Designing an antibody against NirD

An aspartate on a surface loop, near tyrosines and leucines, marks the site examined here on NirD, the small subunit of nitrite reductase from Oceanospirillum. The binder is an antibody Fv, numbered sequentially along each chain.

Target sequence: MIEVHNSALWQTLCKTGDLVANSGVAALLPSPCGTNAIQVALFWLPAMNRVYAVENYDPLSDTFLNARGLIGDRHGEPFLATPLYKHHYRLSDGVCLEDSKISLKTWAAKIEHGEVRLKV

Starting antibody: VH: EVQLVESGGSVVQPGRALRLSCAASGITLSSGHMYWVRQAPGKGLEWLGYITGRRGTTYYADSVKGRFTISRDNSKNTLYLQMNSLRIEDTAVYYCAKETFDDDDPEKPEIVWGQGTTVTVSS VL: QSVLTQPRSVSGSPGQSVTISCTGTSSNDFFGDSVSWYQQHPGKAPKFMIYDVSKRASGVPDRFSGSKSGNTASLIISGLQAEDEADYYCSSKETVTTWVFGGGTQLTVL

Folding the sequences together gives this model.
């Protein structure tokens, strides 16, 4: 039986060495339609062996500043505090802690063979 | 040079509708927030709502929610305020304002204001 | 009345300092940290002066400063000049998606 990978591509964004522990970095995810690349904020939490990927766009401020945000934790649940207005987004699913109707786009992310990969 | 020019203010009867326009030049409406603010005669500033640049999401003050609608037309570089069911207390100068950010410091906001357009609601 | 309370008027003489207060009903730690200040001369649109409590907007003289203590933000104007005579408004987030203005303060320079 042959496995077909017609939509199972994990796209490499950077190497693990490009990440900053307990901090955010911005990366570009190429657009398949030839439009502008999507800015992704990657947050690396090495104590949890986790990397989180959320859009770098903050819908509440209309800016691309999420990667500059600070990481916090509430009862084991990591969140992002945005730099302009200090809104809080849960990193696991992007939900705004102040208003659950607002959320960031997120991607499944993993570290594999020294590379940071996103499922697109 | 960045400019915002409001238009469409007039004298209308209560219960009628009116659409205000805010034409932008020297800047696009595709990023940053665009706000509507009003000031009744002899009164302070009142925030009404805004539209986000990139996604076009709108938010409103409770005082106008359900009656006013903010929209934009990027091809005309113009912001709109649709005002329905106008009341006498809606009499005010209406301003549009645009939030932008410094090219060298994206966390440093700039806010540009129009000169206002006057709406008078009178029977 | 606005949820942000400002004095109706303040006055000062040229060269002196004045402070304009803005007091909120803070039940949310996040919204008080976004205080902005606007200057409005008669018949003119507002001018953006201070953001994020204490940071000056571009082109604003350093004699304008801002601070916050507890639930009260302050605009401090030192070295008063005649052109500082105007109305001053504070603004802050009310919720994650809404803003509010204070009632405004008329500054007279005597």
């Amino acid at each position: 039986m042959i496995e077909v990978h017609n939509s199972a591509l994990w796209q490499t964004l950077c190497k693990t060495g490009d990440l900053v522990a307990n901090s955010g970095v911005a990366a570009l995810l190429p657009s398949p339609c030839g439009t502008n690349a999507i800015q992704v904020a990657l947050f690396w939490l090495p104590a949890m062996n986790r990397v989180y990927a959320v859009e770098n766009y903050d819908p509440l401020s209309d800016t691309f500043l999420n990667a500059r945000g600070l990481i916090g934790d509430r009862h084991g649940e990591p969140f992002l505090a945005t730099p302009l207005y200090k809104h809080h987004y849960r990193l696991s699913d992007g939900v705004c802690l102040e208003d659950s109707k607002i959320s960031l786009k997120t991607w499944a992310a993993k570290i594999e063979h020294g590379e940071v990969r996103l499922k697109v | 040079e960045v400019q915002l020019v409001e238009s469409g203010g007039s004298v209308v009867q209560p219960g009628r509708a009116l659409r205000l326009s805010c034409a932008a030049s020297g800047i696009t409406l595709s990023s940053g927030h665009m706000y509507w603010v009003r000031q009744a005669p002899g009164k302070g500033l009142e925030w009404l709502g805004y539209i986000t640049g990139r996604r076009g999401t709108t938010y409103y003050a409770d005082s106008v929610k359900g009656r006013f609608t903010i929209s934009r037309d990027n091809s005309k570089n113009t912001l709109y305020l649709q005002m329905n069911s106008l009341r006498i207390e809606d009499t005010a100068v209406y301003y549009c304002a645009k939030e932008t950010f410094d090219d060298d410091d994206p966390e440093k906001p700039e806010i540009v204001w129009g000169q206002g357009t006057t709406v008078t609601v009178s029977s | 009345q606005s949820v942000l309370t400002q004095p109706r008027s303040v006055s000062g003489s040229p060269g002196q300092s004045v402070t304009i207060s803005c007091t909120g009903t803070s039940s949310n730690d996040f919204f008080g940290d976004s205080v902005s200040w606007y200057q409005q001369h008669p018949g003119k649109a507002p001018k953006f002066m201070i953001y994020d409590v204490s940071k000056r907007a571009s082109g604003v003289p350093d004699r304008f400063s801002g601070s916050k203590s507890g639930n009260t933000a302050s605009l401090i104007i030192s070295g008063l000049q005649a052109e500082d005579e105007a109305d001053y408004y504070c603004s802050s987030k009310e919720t994650v998606t809404t803003w509010v203005f204070g009632g405004g303060t008329q500054l007279t320079v005597l």

Every structure, and every gain, loss or tie in affinity, is estimated by computation rather than measured. Each round is compared with the reference, the best design up to that point.

What happens when the starting antibody takes heavy-chain H33N and G53P? H33 hydrogen-bonds to the backbone of target L60 and rests on S61, while the backbone of G53 bonds to the target's aspartate, D62. Predicted affinity rises, and both substitutions enter the reference. N33 bonds to target Y85, P53 lies against D62, and heavy-chain T52 and R55 gain bonds to D62. Proline may steady CDR-H2 around the aspartate, though either substitution could be responsible.

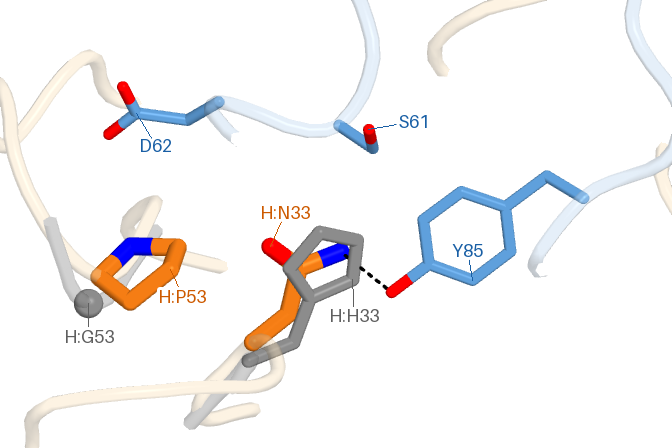
Heavy-chain H33N and G53P near target S61, D62 and Y85, with the old binder laid onto the new pose, old side chains gray, new ones orange and target residues blue. Only one of the repeated predictions is pictured each time, with dashes for its possible hydrogen bonds; the description keeps to bonds found in a majority of the models.

How do heavy-chain R55L and light-chain V96Q fare? R55 bonds to and leans on target Y57 and D62, and V96 nestles among target L60, H87, E98 and D99. Predicted affinity falls sharply. L55 keeps D62 but loses Y57, while Q96 loses H87 and D99. Leucine lacks arginine's hydrogen-bond donors, and glutamine may fit poorly where a compact valine sat.

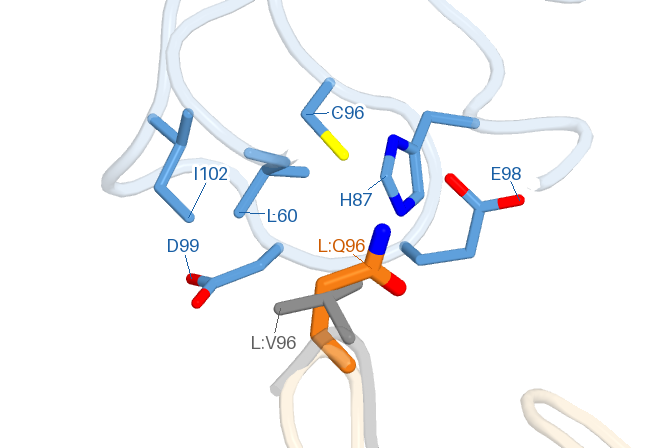
Light-chain V96Q with target L60, H87, C96, E98, D99 and I102.

What about heavy-chain R54E with F101M? R54 bonds to target D62 and lies against F64, while F101 covers target L65 and L84. The result is a large fall in predicted affinity. E54 loses F64, and M101 reaches only L84. A negative charge beside D62 is a plausible cause, as is the missing aromatic ring.

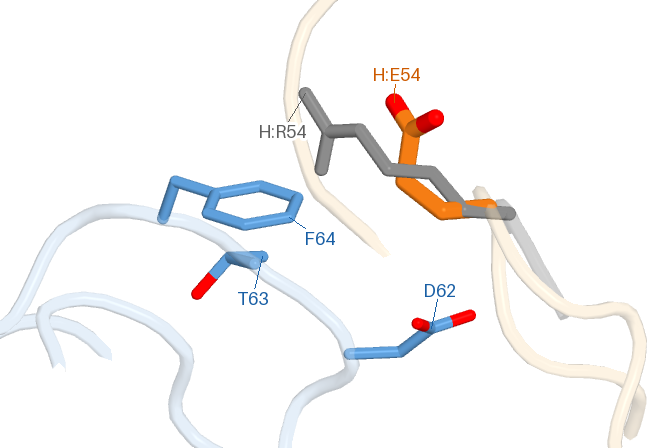
Heavy-chain R54E with target D62, T63 and F64.

Next, what comes of heavy-chain E99I and light-chain K93F? E99 hydrogen-bonds to target Y85, and K93 to the backbone of Y85 and to H87. Predicted affinity falls steeply, and the model cannot place the antibody with confidence. There are no reliable new contacts to read, but neither replacement side chain can form hydrogen bonds, which this patch may need.

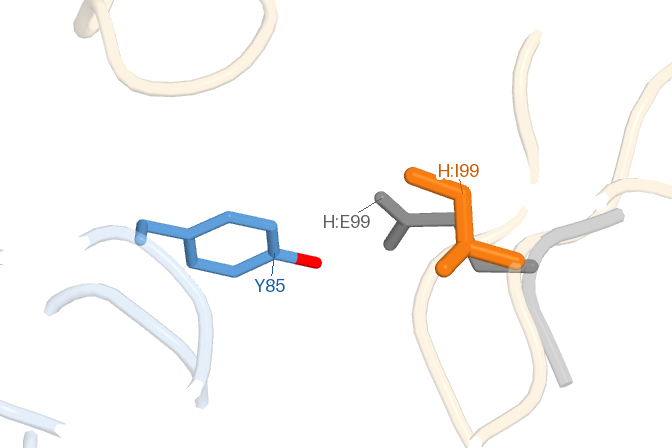
Heavy-chain E99I with target Y85, the variant laid onto the earlier design's pose.

What do two tryptophans, heavy-chain F101W and light-chain F30W, do? F101 sits on target L65 and L84, and F30 on target R74, H88, L97 and E98. Predicted affinity holds about steady, so the reference stays. W101 trades L65 for T63, and W30 adds target F79. Both sites seem to accept a larger ring without rewarding it.

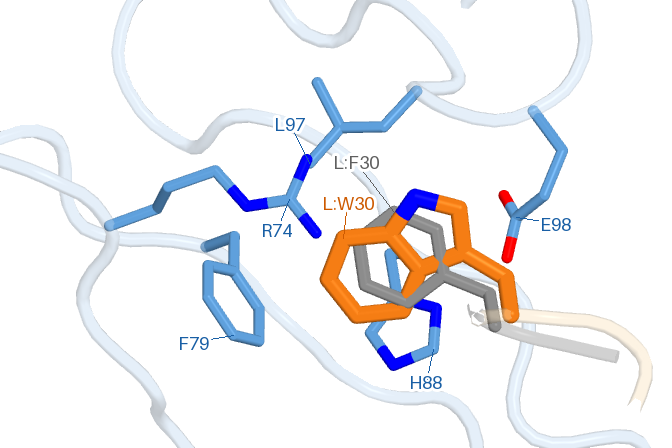
Light-chain F30W with target R74, F79, H88, L97 and E98.

Suppose heavy-chain F101Y is paired with light-chain N28L instead? F101 again starts on target L65 and L84, while N28 only grazes target E98. There is no real change in predicted affinity, and neither is kept. Y101 touches the same leucines, and L28 makes no lasting contact. The ring probably does the work at 101, with the hydroxyl adding little.

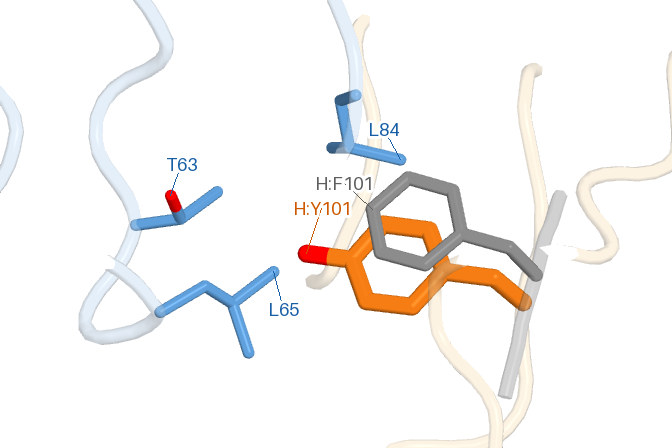
Heavy-chain F101Y with target T63, L65 and L84.

Where do heavy-chain R55M and light-chain K93V lead? R55 engages target Y57 and D62, and K93 bonds to target Y85 and H87. Predicted affinity falls. M55 retains D62 but not Y57, and V93 drops out of steady contact. Both substitutions remove a positive hydrogen-bond donor, and either loss could explain the result.

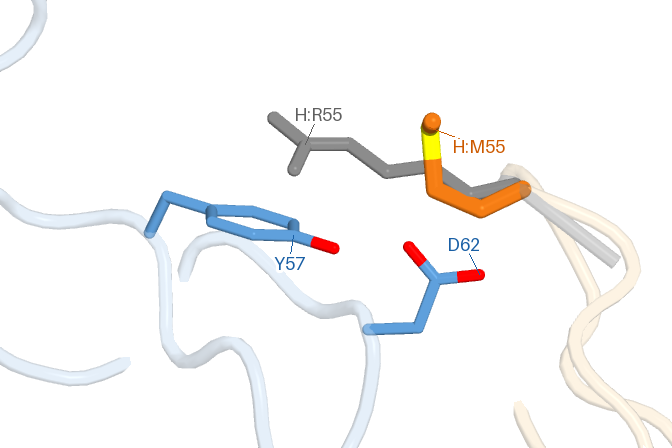
Heavy-chain R55M with target Y57 and D62.

How does the antibody respond to heavy-chain R54D and F101L? R54 contacts target D62 and F64, and F101 the two target leucines. Predicted affinity falls a long way. D54 brings its negative charge close to D62 and loses F64, while L101 misses L65. This echoes R54E with F101M, and again repulsion and the lost ring cannot be separated.

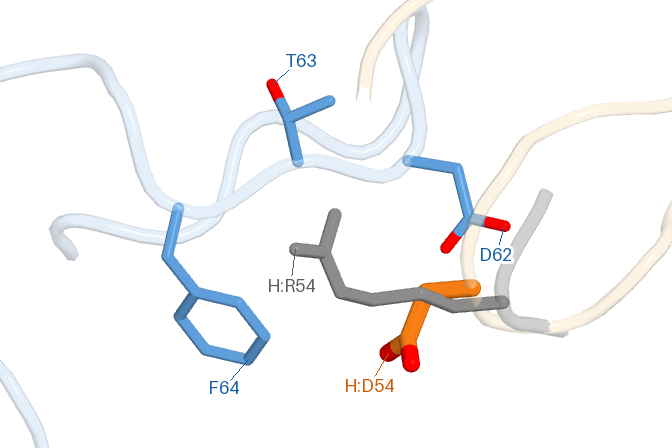
Heavy-chain R54D with target D62, T63 and F64.

And if the neighbouring heavy-chain arginines change together, as R54N and R55V? Both bond to target D62, with R54 also touching F64 and R55 touching Y57. Down goes predicted affinity, though less than in the rounds with an acid at 54. The backbone bonds to D62 survive, but both aromatic contacts vanish. The arginines therefore seem to contribute through their long, positive side chains.

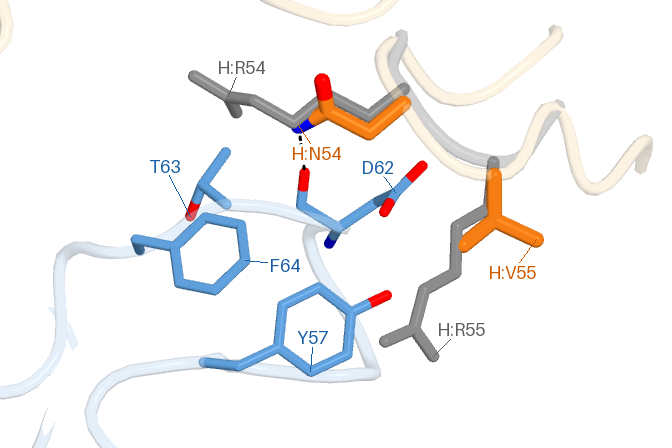
Heavy-chain R54N and R55V with target Y57, D62, T63 and F64.

What is the effect of heavy-chain P106F and light-chain T97H? P106 rests on target L65 and P83, and T97 brushes target L60. Predicted affinity is essentially unchanged, and the reference stands. F106 exchanges P83 for R68, while H97 merely skims L60 and I102. Swapping one contact for another may leave little net gain.

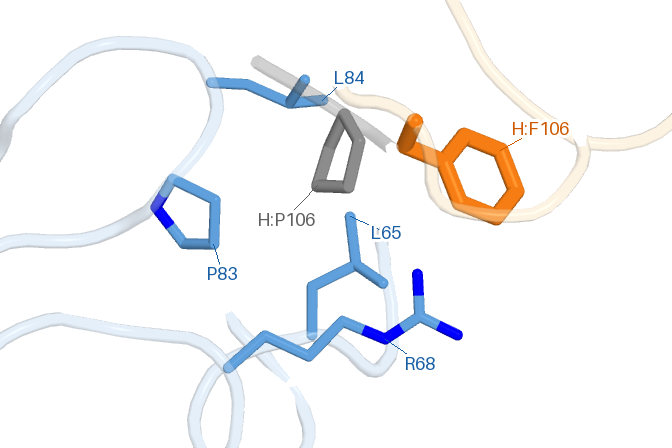
Heavy-chain P106F with target L65, R68, P83 and L84.

What follows from heavy-chain E107R and light-chain G32N? Neither old residue holds a steady target contact in the reference, although E107 paired with target R68 in the starting design. Predicted affinity rises, and this pair joins the reference. R107 bonds to the backbone of R68 and lies along target L70 and P83. N32 bonds to the backbone of target K86 and to E98. Recruiting two idle positions apparently outweighs the contacts that light-chain F30 gives up, though their shares are unknown.

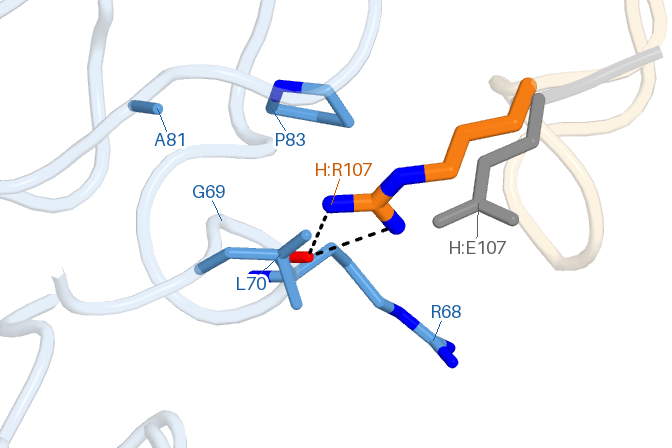
Heavy-chain E107R with target R68, G69, L70, A81 and P83.

How do light-chain N32E and K93W compare? N32 links target K86 and E98, while K93 now rests on target Y85. Here predicted affinity falls. E32 has no steady contact, and although W93 stays on Y85, light-chain W99 loses it. Glutamate lacks asparagine's donor group and may be repelled by E98, while the added tryptophan may crowd its neighbour.

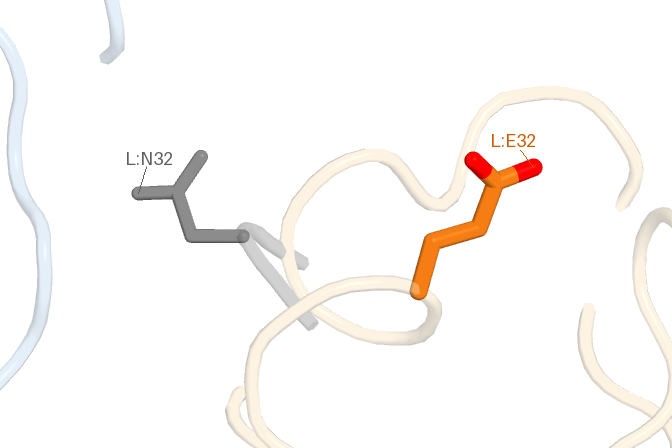
Light-chain N32E, with the old binder laid onto the new pose and no target residue near enough to draw.

What of light-chain D33W and V96I? D33 has no stable partner, and V96 sits among target L60, H87, E98 and D99. A fall in predicted affinity follows. W33 gains target Y85 and K86, while I96 loses D99. The contacts do not clearly explain this, though both larger residues tried at 96 lose D99, hinting at limited room.

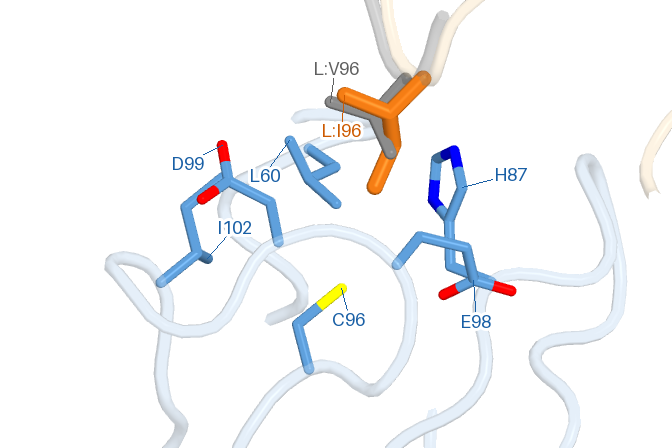
Light-chain V96I with target L60, H87, C96, E98, D99 and I102.

What happens with two smaller side chains, heavy-chain E99D and F101G? E99 bonds to target Y85 and touches L84, and F101 covers L65 and L84. Predicted affinity falls. D99 keeps the bond to Y85 but not the contact with L84, and G101 makes no steady contact. Uncovering the leucines is a likely cost.

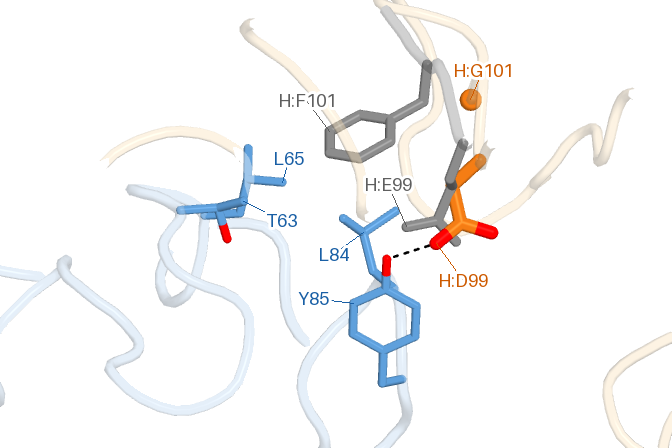
Heavy-chain E99D and F101G with target T63, L65, L84 and Y85.

What do heavy-chain N33H, a return to the starting residue, and P106L bring? N33 bonds to target Y85, and P106 rests on target L65 and P83. Predicted affinity rises, and both are kept. H33 regains target L60 and S61 while also holding Y85. L106 keeps proline's partners and adds R68 and L84, as F101 shifts from L65 toward Y85. Fuller coverage at either position may account for the gain.

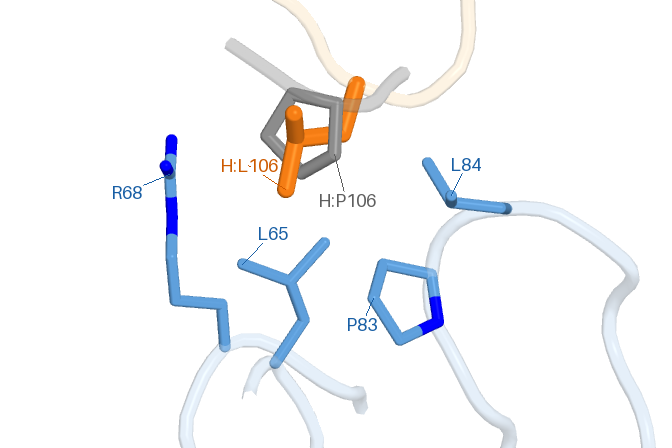
Heavy-chain P106L with target L65, R68, P83 and L84.

This design is the best overall, with a confidently modelled interface and predicted affinity far above the start. It carries heavy-chain G53P, P106L and E107R, and light-chain G32N.

Final antibody: VH: EVQLVESGGSVVQPGRALRLSCAASGITLSSGHMYWVRQAPGKGLEWLGYITPRRGTTYYADSVKGRFTISRDNSKNTLYLQMNSLRIEDTAVYYCAKETFDDDDLRKPEIVWGQGTTVTVSS VL: QSVLTQPRSVSGSPGQSVTISCTGTSSNDFFNDSVSWYQQHPGKAPKFMIYDVSKRASGVPDRFSGSKSGNTASLIISGLQAEDEADYYCSSKETVTTWVFGGGTQLTVL

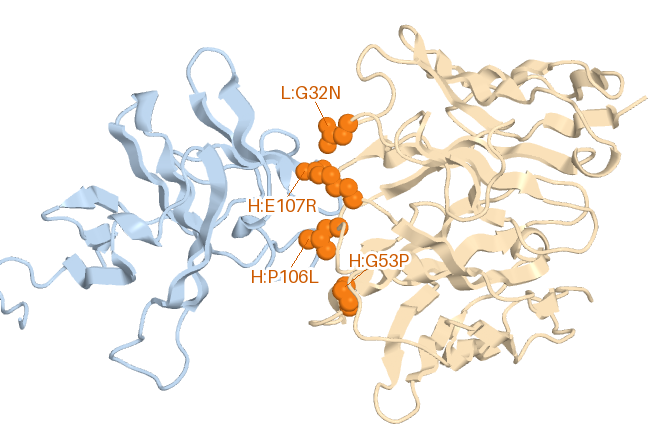
The whole final complex, with the target pale blue, the binder pale orange and side chains that differ from the start as orange spheres.

What does this target want, then? Because substitutions came in pairs, the lessons for single positions are inferences. Around target D62, the predictions favor heavy-chain T52 and P53 followed by arginines at 54 and 55, which also reach target F64 and Y57. Around target Y85, they favor hydrogen-bonding side chains at heavy-chain 33 and 99 and light-chain 93, with light-chain W99 alongside.

Over target L65, P83 and L84, the predictions favor an aromatic ring at heavy-chain 101 and leucine at 106, with arginine at 107 reaching target L70 despite lying near the like-charged K86. On the light chain, they favor asparagine at 32 between target K86 and E98, and a compact valine at 96. They disfavor acids beside target D62 or E98, nonpolar replacements for the polar partners of Y57 and Y85, loss of the ring at heavy-chain 101, and extra bulk at light-chain 96.